Biochemist: Which surface of the target does the binder cover? The target is the UPF0235 protein DRG39_03275 from a Deltaproteobacteria bacterium, or possibly one domain of it.

Target sequence: MALLRVRVIPKASKQQIIREGDRVKIKLVSPPQDGRANKELKQLLSKRLKIPKSNIKIVSGEHFREKNISIHGLSLEEILERLG

Starting binder, a 94-residue minibinder: HPSFAERILSVIGGELEKVLQKMGDENEEADDFQTRFGQAVTRELRKAEARGESREAMIKIVEEVFEEEVKKVEDKKLKKALKKMIKKIVKKVQ

Computed backbone of the complex, before any changes:
């Protein structure tokens, strides 16, 4: 299990992943309400990392832009390489 | 069924996001406030929930954490928006 630190920006014009040192900024199209941005976040990470969504869990910051994400099946180094 | 603490956090997240959207994506002070307030209020509400504290006590915690963090805000437009926000949050969770 790896912990990925992300900052999520909802209601953006397009999806975008930007590495900012030891964290990743992720722009999402979905609004923040009703868990929609969080659902899009998991879908985007699952697609980009080629792992099941069930391996991706938001472990802190569910309601805020700053989040910690647990990811099973990859090391943090592998995650950052695939997102970079 | 979400707990009262979780309901408060959901309302805070929604209202605070409205303020951040209004201030723009590159407002570092607004962003820093969300992180500081969000982490502190989550921590304190989770502790209060574990102790079985009342709904009224949890609302007071939100107000106290807010006052401590908003004092650090220098941008007057942001501070004014945040002060309006906290009143709306308290009203929604009562």
């Amino acid at each position: 299990m790896a912990l990925l630190r992300v900052r999520v920006i909802p209601k953006a014009s397009k999806q975008q992943i930007i590495r900012e040192g030891d964290r990743v900024k992720i722009k999402l199209v979905s609004p923040p309400q009703d868990g929609r941005a969080n659902k899009e976040l998991k879908q985007l990470l699952s697609k980009r990392l080629k792992i099941p969504k069930s391996n991706i869990k938001i472990v802190s910051g569910e309601h805020f832009r700053e989040k910690n994400i647990s990811i099973h099946g990859l090391s943090l180094e592998e995650i950052l390489e695939r997102l970079g | 069924h979400p707990s009262f603490a979780e309901r408060i956090l959901s309302v805070i997240g929604g209202e605070l996001e409205k303020v951040l959207q209004k201030m723009g994506d590159e407002n570092e002070e607004a962003d820093d406030f969300q992180t500081r307030f969000g982490q502190a209020v989550t921590r304190e509400l989770r502790k209060a929930e574990a102790r079985g504290e009342s709904r009224e006590a949890m609302i007071k915690i939100v107000e106290e954490v807010f006052e401590e963090e908003v004092k650090k805000v220098e941008d007057k437009k942001l501070k004014k928006a945040l002060k309006k926000m906290i009143k709306k949050i308290v009203k929604k969770v009562q």

Structural biologist: It covers a target loop running from Glu62 through His63 and Phe64 to Arg65, along with nearby Pro10 and Pro32 and the strand residues Arg7 and Lys25. The binder meets them with its first two helices and the connecting loop. Every structure and every effect on binding here is a computational call on a modelled interface, with nothing measured.

Biochemist: The first trial is E17R. True or false: the binder no longer binds as well as the parent sequence, our best design so far.

Structural biologist: True, it is predicted to bind far less well. Glu17, in the binder's first helix, rests against the target's Pro10 and Pro32 and forms a salt bridge with Arg65. With arginine there, the model cannot place the binder reliably, probably because two positive charges now face each other.

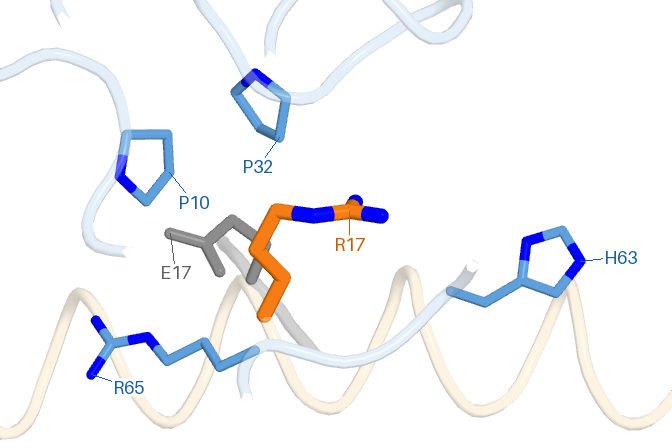
E17R near the target's Pro10, Pro32 and Arg65, with the old side chain gray, the new one orange and target residues blue. Dashes in these pictures mark polar contacts in a single prediction; the text goes by what most predictions agree on, which may be fewer bonds.

Biochemist: Is a variant with L9E and G13K likely to gain or lose affinity?

Structural biologist: It is likely to lose a great deal, and no dependable complex emerges. Both first-helix positions only graze the target's His63 and Phe64 in the parent. Charged side chains may suit that aromatic patch poorly, but the effects cannot be separated.

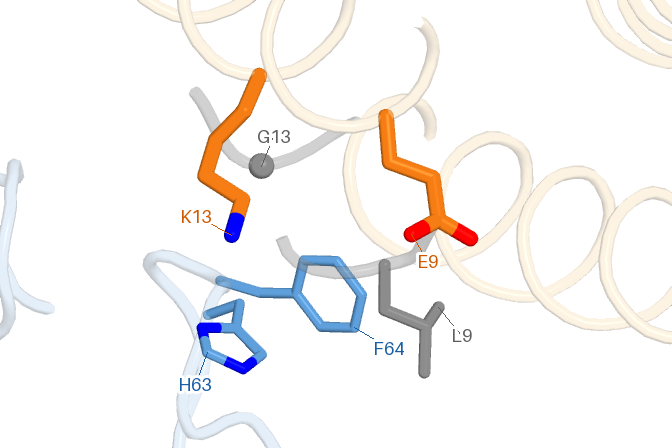
L9E and G13K beside the target's His63 and Phe64.

Biochemist: Does binding rise after I12P with D31H?

Structural biologist: No, predicted binding falls sharply, and the binder's position becomes uncertain. In the parent, Ile12 lies against the target's Phe64, and Asp31, in the second helix, pairs with the target's Arg7. Proline could remove a hydrophobic contact and kink the first helix, though this trial alone cannot assign blame.

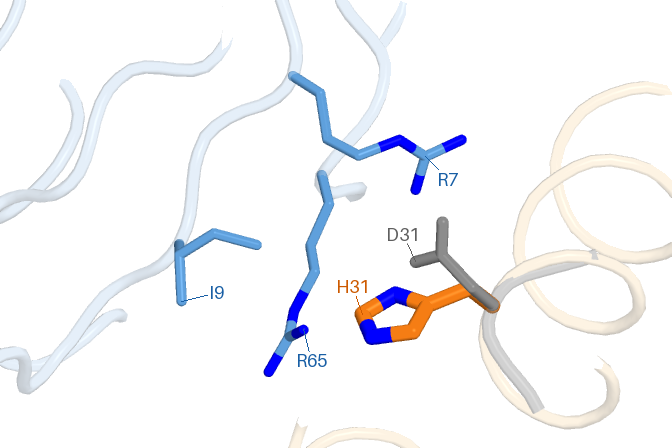
D31H, with the variant laid onto the earlier design's pose, near the target's Arg7, Ile9 and Arg65.

Biochemist: What is the expected outcome of G13W with Q34G?

Structural biologist: Probably much weaker binding, with no trustworthy arrangement of the chains. Gln34, in the binder's second helix, contacts the target's Phe64 and Arg65 and hydrogen-bonds to the Arg65 backbone. Glycine has no side chain to do that, while tryptophan at 13 may crowd the target's loop.

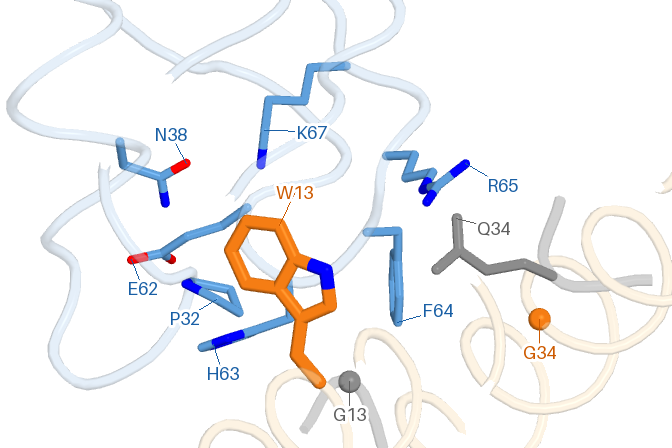
G13W and Q34G around the target's His63, Phe64 and Arg65.

Biochemist: True or false: with D31H alone, the binder falls behind the parent sequence.

Structural biologist: False, it is predicted to bind better, and becomes the new parent. His31 gives up the salt bridge to the target's Arg7, but lies against Arg7 and Arg65 and hydrogen-bonds to the latter. The binder's Glu28 now pairs with Arg7, and its Asp25 contacts the target's Ile9 and pairs with Arg65. A ring seems to suit these arginines when nearby acids supply the charge. This also points to I12P as the earlier problem.

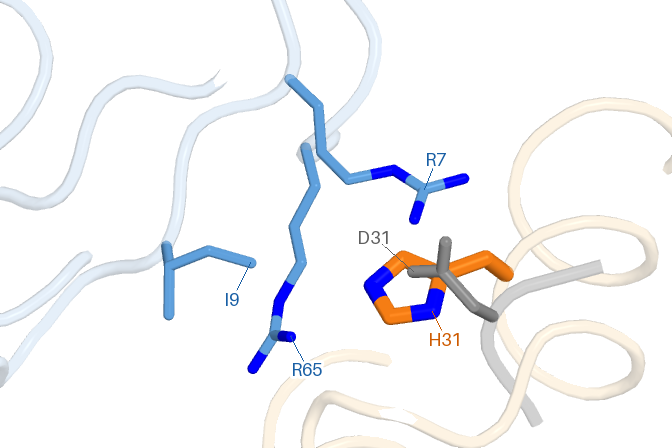
D31H beside the target's Arg7, Ile9 and Arg65.

Biochemist: Would G13S with H31F gain or lose affinity?

Structural biologist: It is predicted to lose heavily, and its docking is unresolved. Phenylalanine keeps a ring but cannot make histidine's hydrogen bond to the target's Arg65. Even serine may also be too large at 13, next to the target's His63 and Phe64. Either could be responsible.

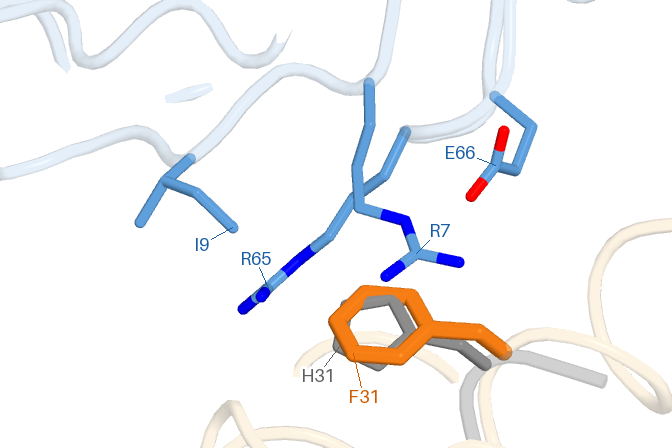
H31F near the target's Arg7, Arg65 and Glu66.

Biochemist: Does D25P raise binding?

Structural biologist: No, it falls in the prediction. Asp25, in the binder's loop, contacts the target's Ile9 and forms a salt bridge with Arg65, whereas proline hardly reaches either. A new contact between the binder's Thr35 and the target's Glu66 apparently does not compensate.

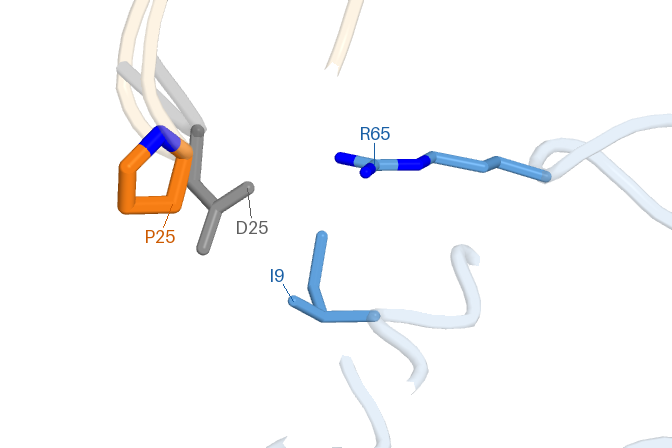
D25P next to the target's Ile9 and Arg65.

Biochemist: What should we expect from L20Y with Q34E?

Structural biologist: Probably improved binding, and both changes carry forward. Tyr20, in the first helix, leans on the target's Arg65 as leucine does. Glu34 keeps glutamine's contacts and adds a hydrogen bond to the backbone of the target's Glu66. The binder's His31 gains contact with Glu66 but loses its hydrogen bond to Arg65. A carboxylate accepts backbone hydrogen bonds well, and an aromatic face suits arginine, so either change could help.

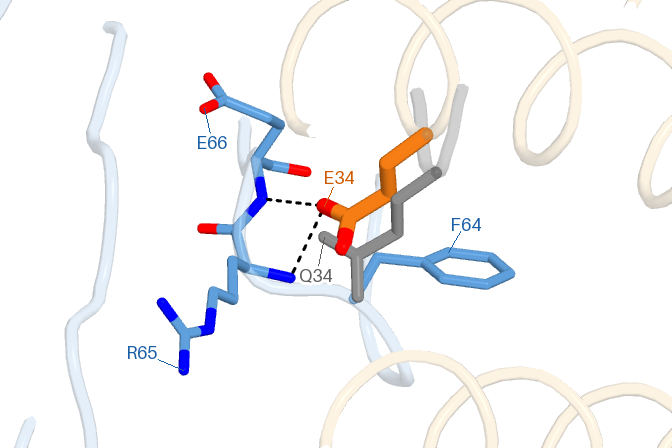
Q34E against the target's Phe64, Arg65 and Glu66.

Biochemist: True or false: E26L weakens binding relative to the parent sequence.

Structural biologist: True, according to the prediction. Glu26, in the binder's loop, forms a salt bridge with the target's Lys25. Leucine only brushes that lysine, so the lost charge pair is the likely cause.

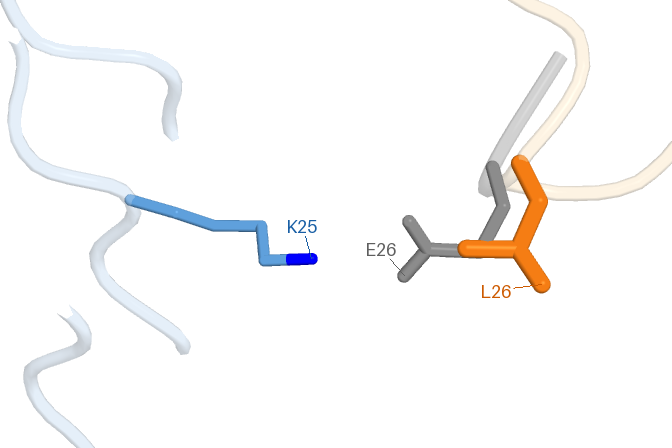
E26L beside the target's Lys25.

Biochemist: Is S10E likely to gain or lose affinity?

Structural biologist: Likely neither; predicted affinity roughly holds, and the parent keeps serine. Ser10, in the first helix, scarcely meets the target's His63. Glutamate makes fuller contact but approaches the target's negatively charged Asp34, and the effects may cancel.

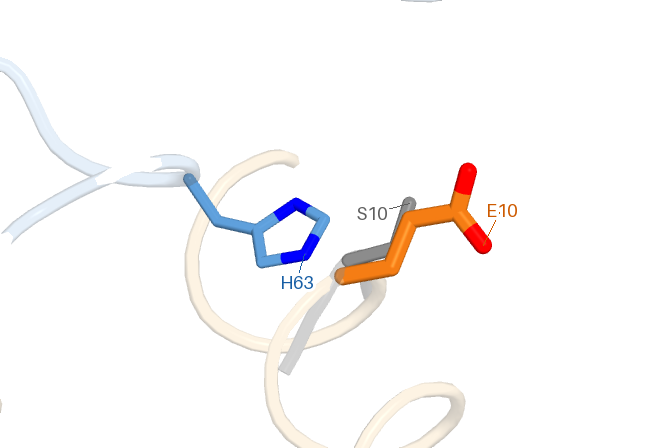
S10E next to the target's His63.

Biochemist: Does binding go up with H31F and E34Q?

Structural biologist: No, it drops steeply in the model. Phe31 touches the target's Arg7, Arg65 and Glu66, just as histidine does. Gln34 retains the Phe64 contact and the bond to the Arg65 backbone, but loses its packing against Arg65 and the bond to the Glu66 backbone. The visible losses are at 34, although phenylalanine's lack of a polar group may also matter.

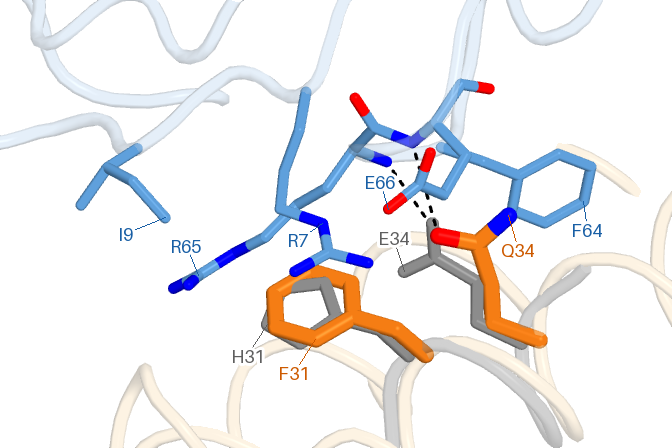
H31F and E34Q among the target's Arg7, Phe64, Arg65 and Glu66.

Biochemist: What is the likely result of E6P with D25F?

Structural biologist: Probably greatly diminished binding. Proline at 6, in the first helix, loses glutamate's hydrogen bond to the target's His63. Phe25 still contacts the target's Ile9, but trades the Arg65 salt bridge for a hydrogen bond from its own backbone. The binder's Glu34 also lets go of the Glu66 backbone. New links from the binder's Glu26 to the target's Lys27, and from His31 to Arg7, seem insufficient.

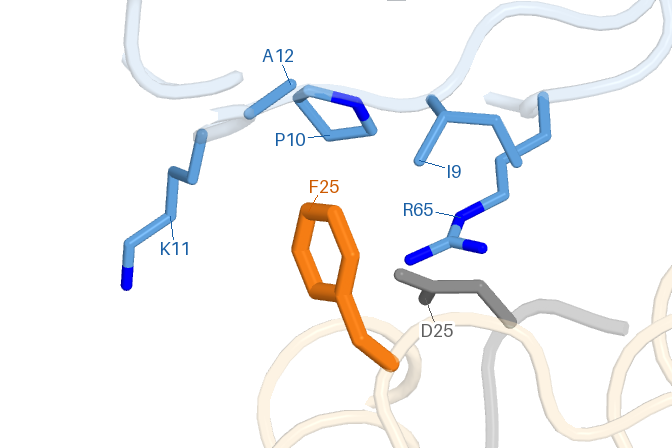
D25F near the target's Ile9, Pro10 and Arg65.

Biochemist: True or false: with E6Q and H31Y, the binder no longer matches the parent sequence in affinity.

Structural biologist: False, predicted binding improves, making this the new parent. Gln6 keeps the hydrogen bond to the target's His63 without placing a negative charge near Glu62. Tyr31 preserves the packing against the target's Arg7, Arg65 and Glu66 and adds a hydrogen bond to Arg65. Both are plausible benefits, and neither is tested alone.

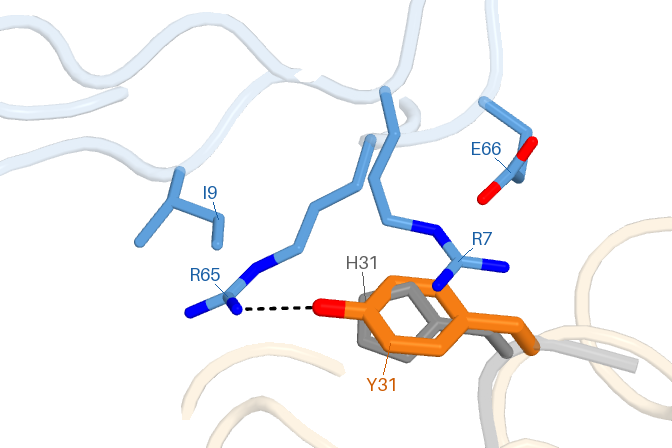
H31Y against the target's Arg7, Arg65 and Glu66.

Biochemist: Would Y20D gain or lose affinity?

Structural biologist: It is expected to lose a lot, and the model finds no convincing way to seat it. Tyr20 lies along the target's Arg65. An acid might seem a natural partner, but this position apparently needs the broader nonpolar surface of leucine or tyrosine.

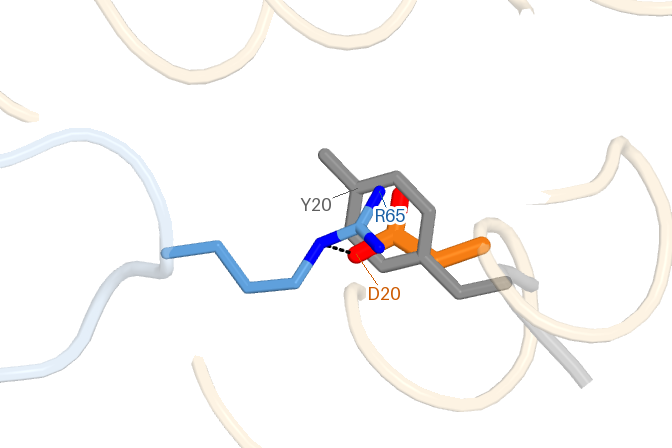
Y20D beside the target's Arg65.

Biochemist: Does binding rise after E17D with Y31P?

Structural biologist: No, computed binding falls a long way, leaving the complex poorly defined. Aspartate keeps Glu17's charge but may be too short to reach the target's Arg65. Proline removes Tyr31's ring and hydrogen bond and may distort the second helix. Their shares are unknown.

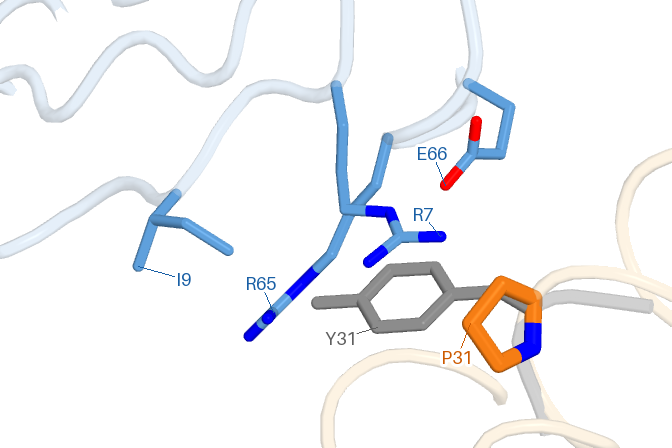
Y31P near the target's Arg7, Arg65 and Glu66.

Biochemist: What is expected of E17R with E34I?

Structural biologist: Probably far weaker binding, without a credible binding mode. Arginine again replaces the acid that pairs with the target's Arg65, and isoleucine cannot make Glu34's hydrogen bonds to the target's backbone. E17R is very damaging alone in the starting design, so this says little about isoleucine.

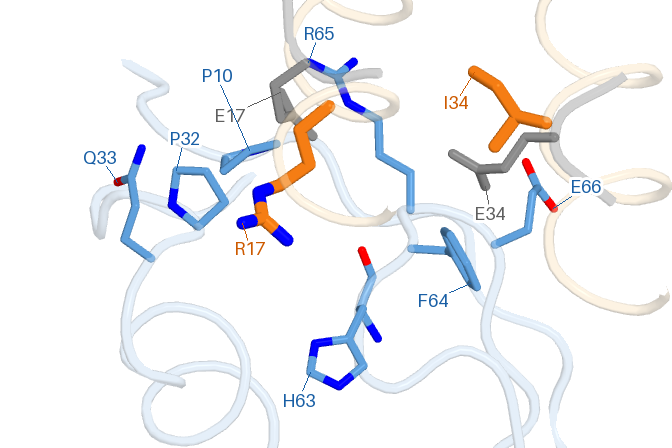
E17R and E34I, with the variant laid onto the earlier design's pose, near the target's Pro32, Phe64, Arg65 and Glu66.

Biochemist: True or false: Y20N with Y31K binds less well than the parent sequence.

Structural biologist: True, and the predicted loss is large. Asn20 still touches the target's Arg65, though with a smaller side chain. Lys31 keeps only the Arg7 contact, losing Arg65 and Glu66, and the binder's Glu28 no longer pairs with Arg7. A positive charge among arginines is probably unfavorable, and shrinking residue 20 may add to the cost.

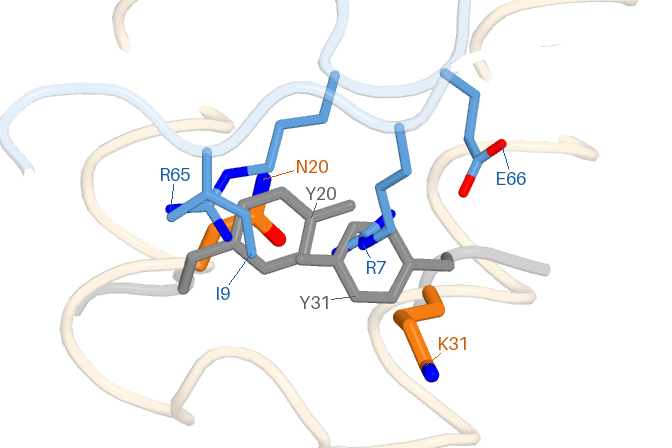
Y20N and Y31K around the target's Arg7, Arg65 and Glu66.

Biochemist: Which design comes out best overall?

Structural biologist: The one carrying E6Q, L20Y, D31Y and Q34E. It is predicted to bind far better than the start, with a confidently modelled interface.

Final sequence: HPSFAQRILSVIGGELEKVYQKMGDENEEAYDFETRFGQAVTRELRKAEARGESREAMIKIVEEVFEEEVKKVEDKKLKKALKKMIKKIVKKVQ

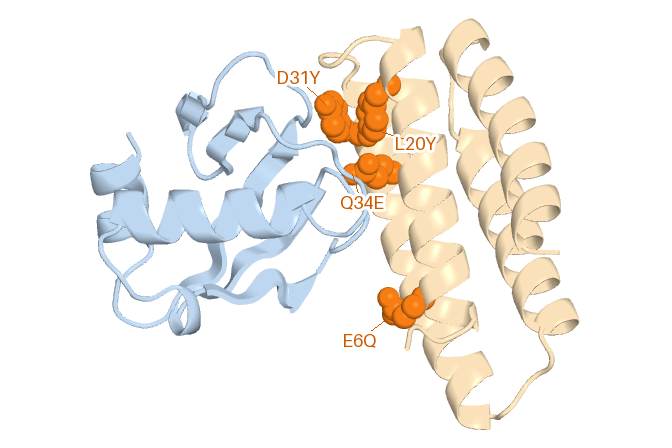
The whole final complex, with the target pale blue, the binder pale orange and side chains that differ from the start as orange spheres.

Biochemist: So what does this target want from a binder?

Structural biologist: The predictions favor surrounding the target's Arg65 with acids at binder positions 17 and 25, a large, mostly nonpolar side chain at 20, and a ring that can hydrogen-bond, such as tyrosine, at 31. The binder's Glu34 grips the backbone of Arg65 and Glu66, while its Glu26 and Glu28 pair with the target's Lys25 and Arg7. Along the first helix, hydrophobic Leu9, Ile12 and Leu16 cover the target's His63 and Phe64, and neutral Gln6 bonds to His63. Support for Gln6, Tyr31, Glu34 and tyrosine over leucine at 20 comes from paired changes.

The predictions disfavor a positive charge at 17, a small polar residue at 20, and removing the acid at 25 or 26. On the weaker evidence of combined changes, they also argue against lysine or phenylalanine at 31, replacing Gly13, and putting proline in the interface helices.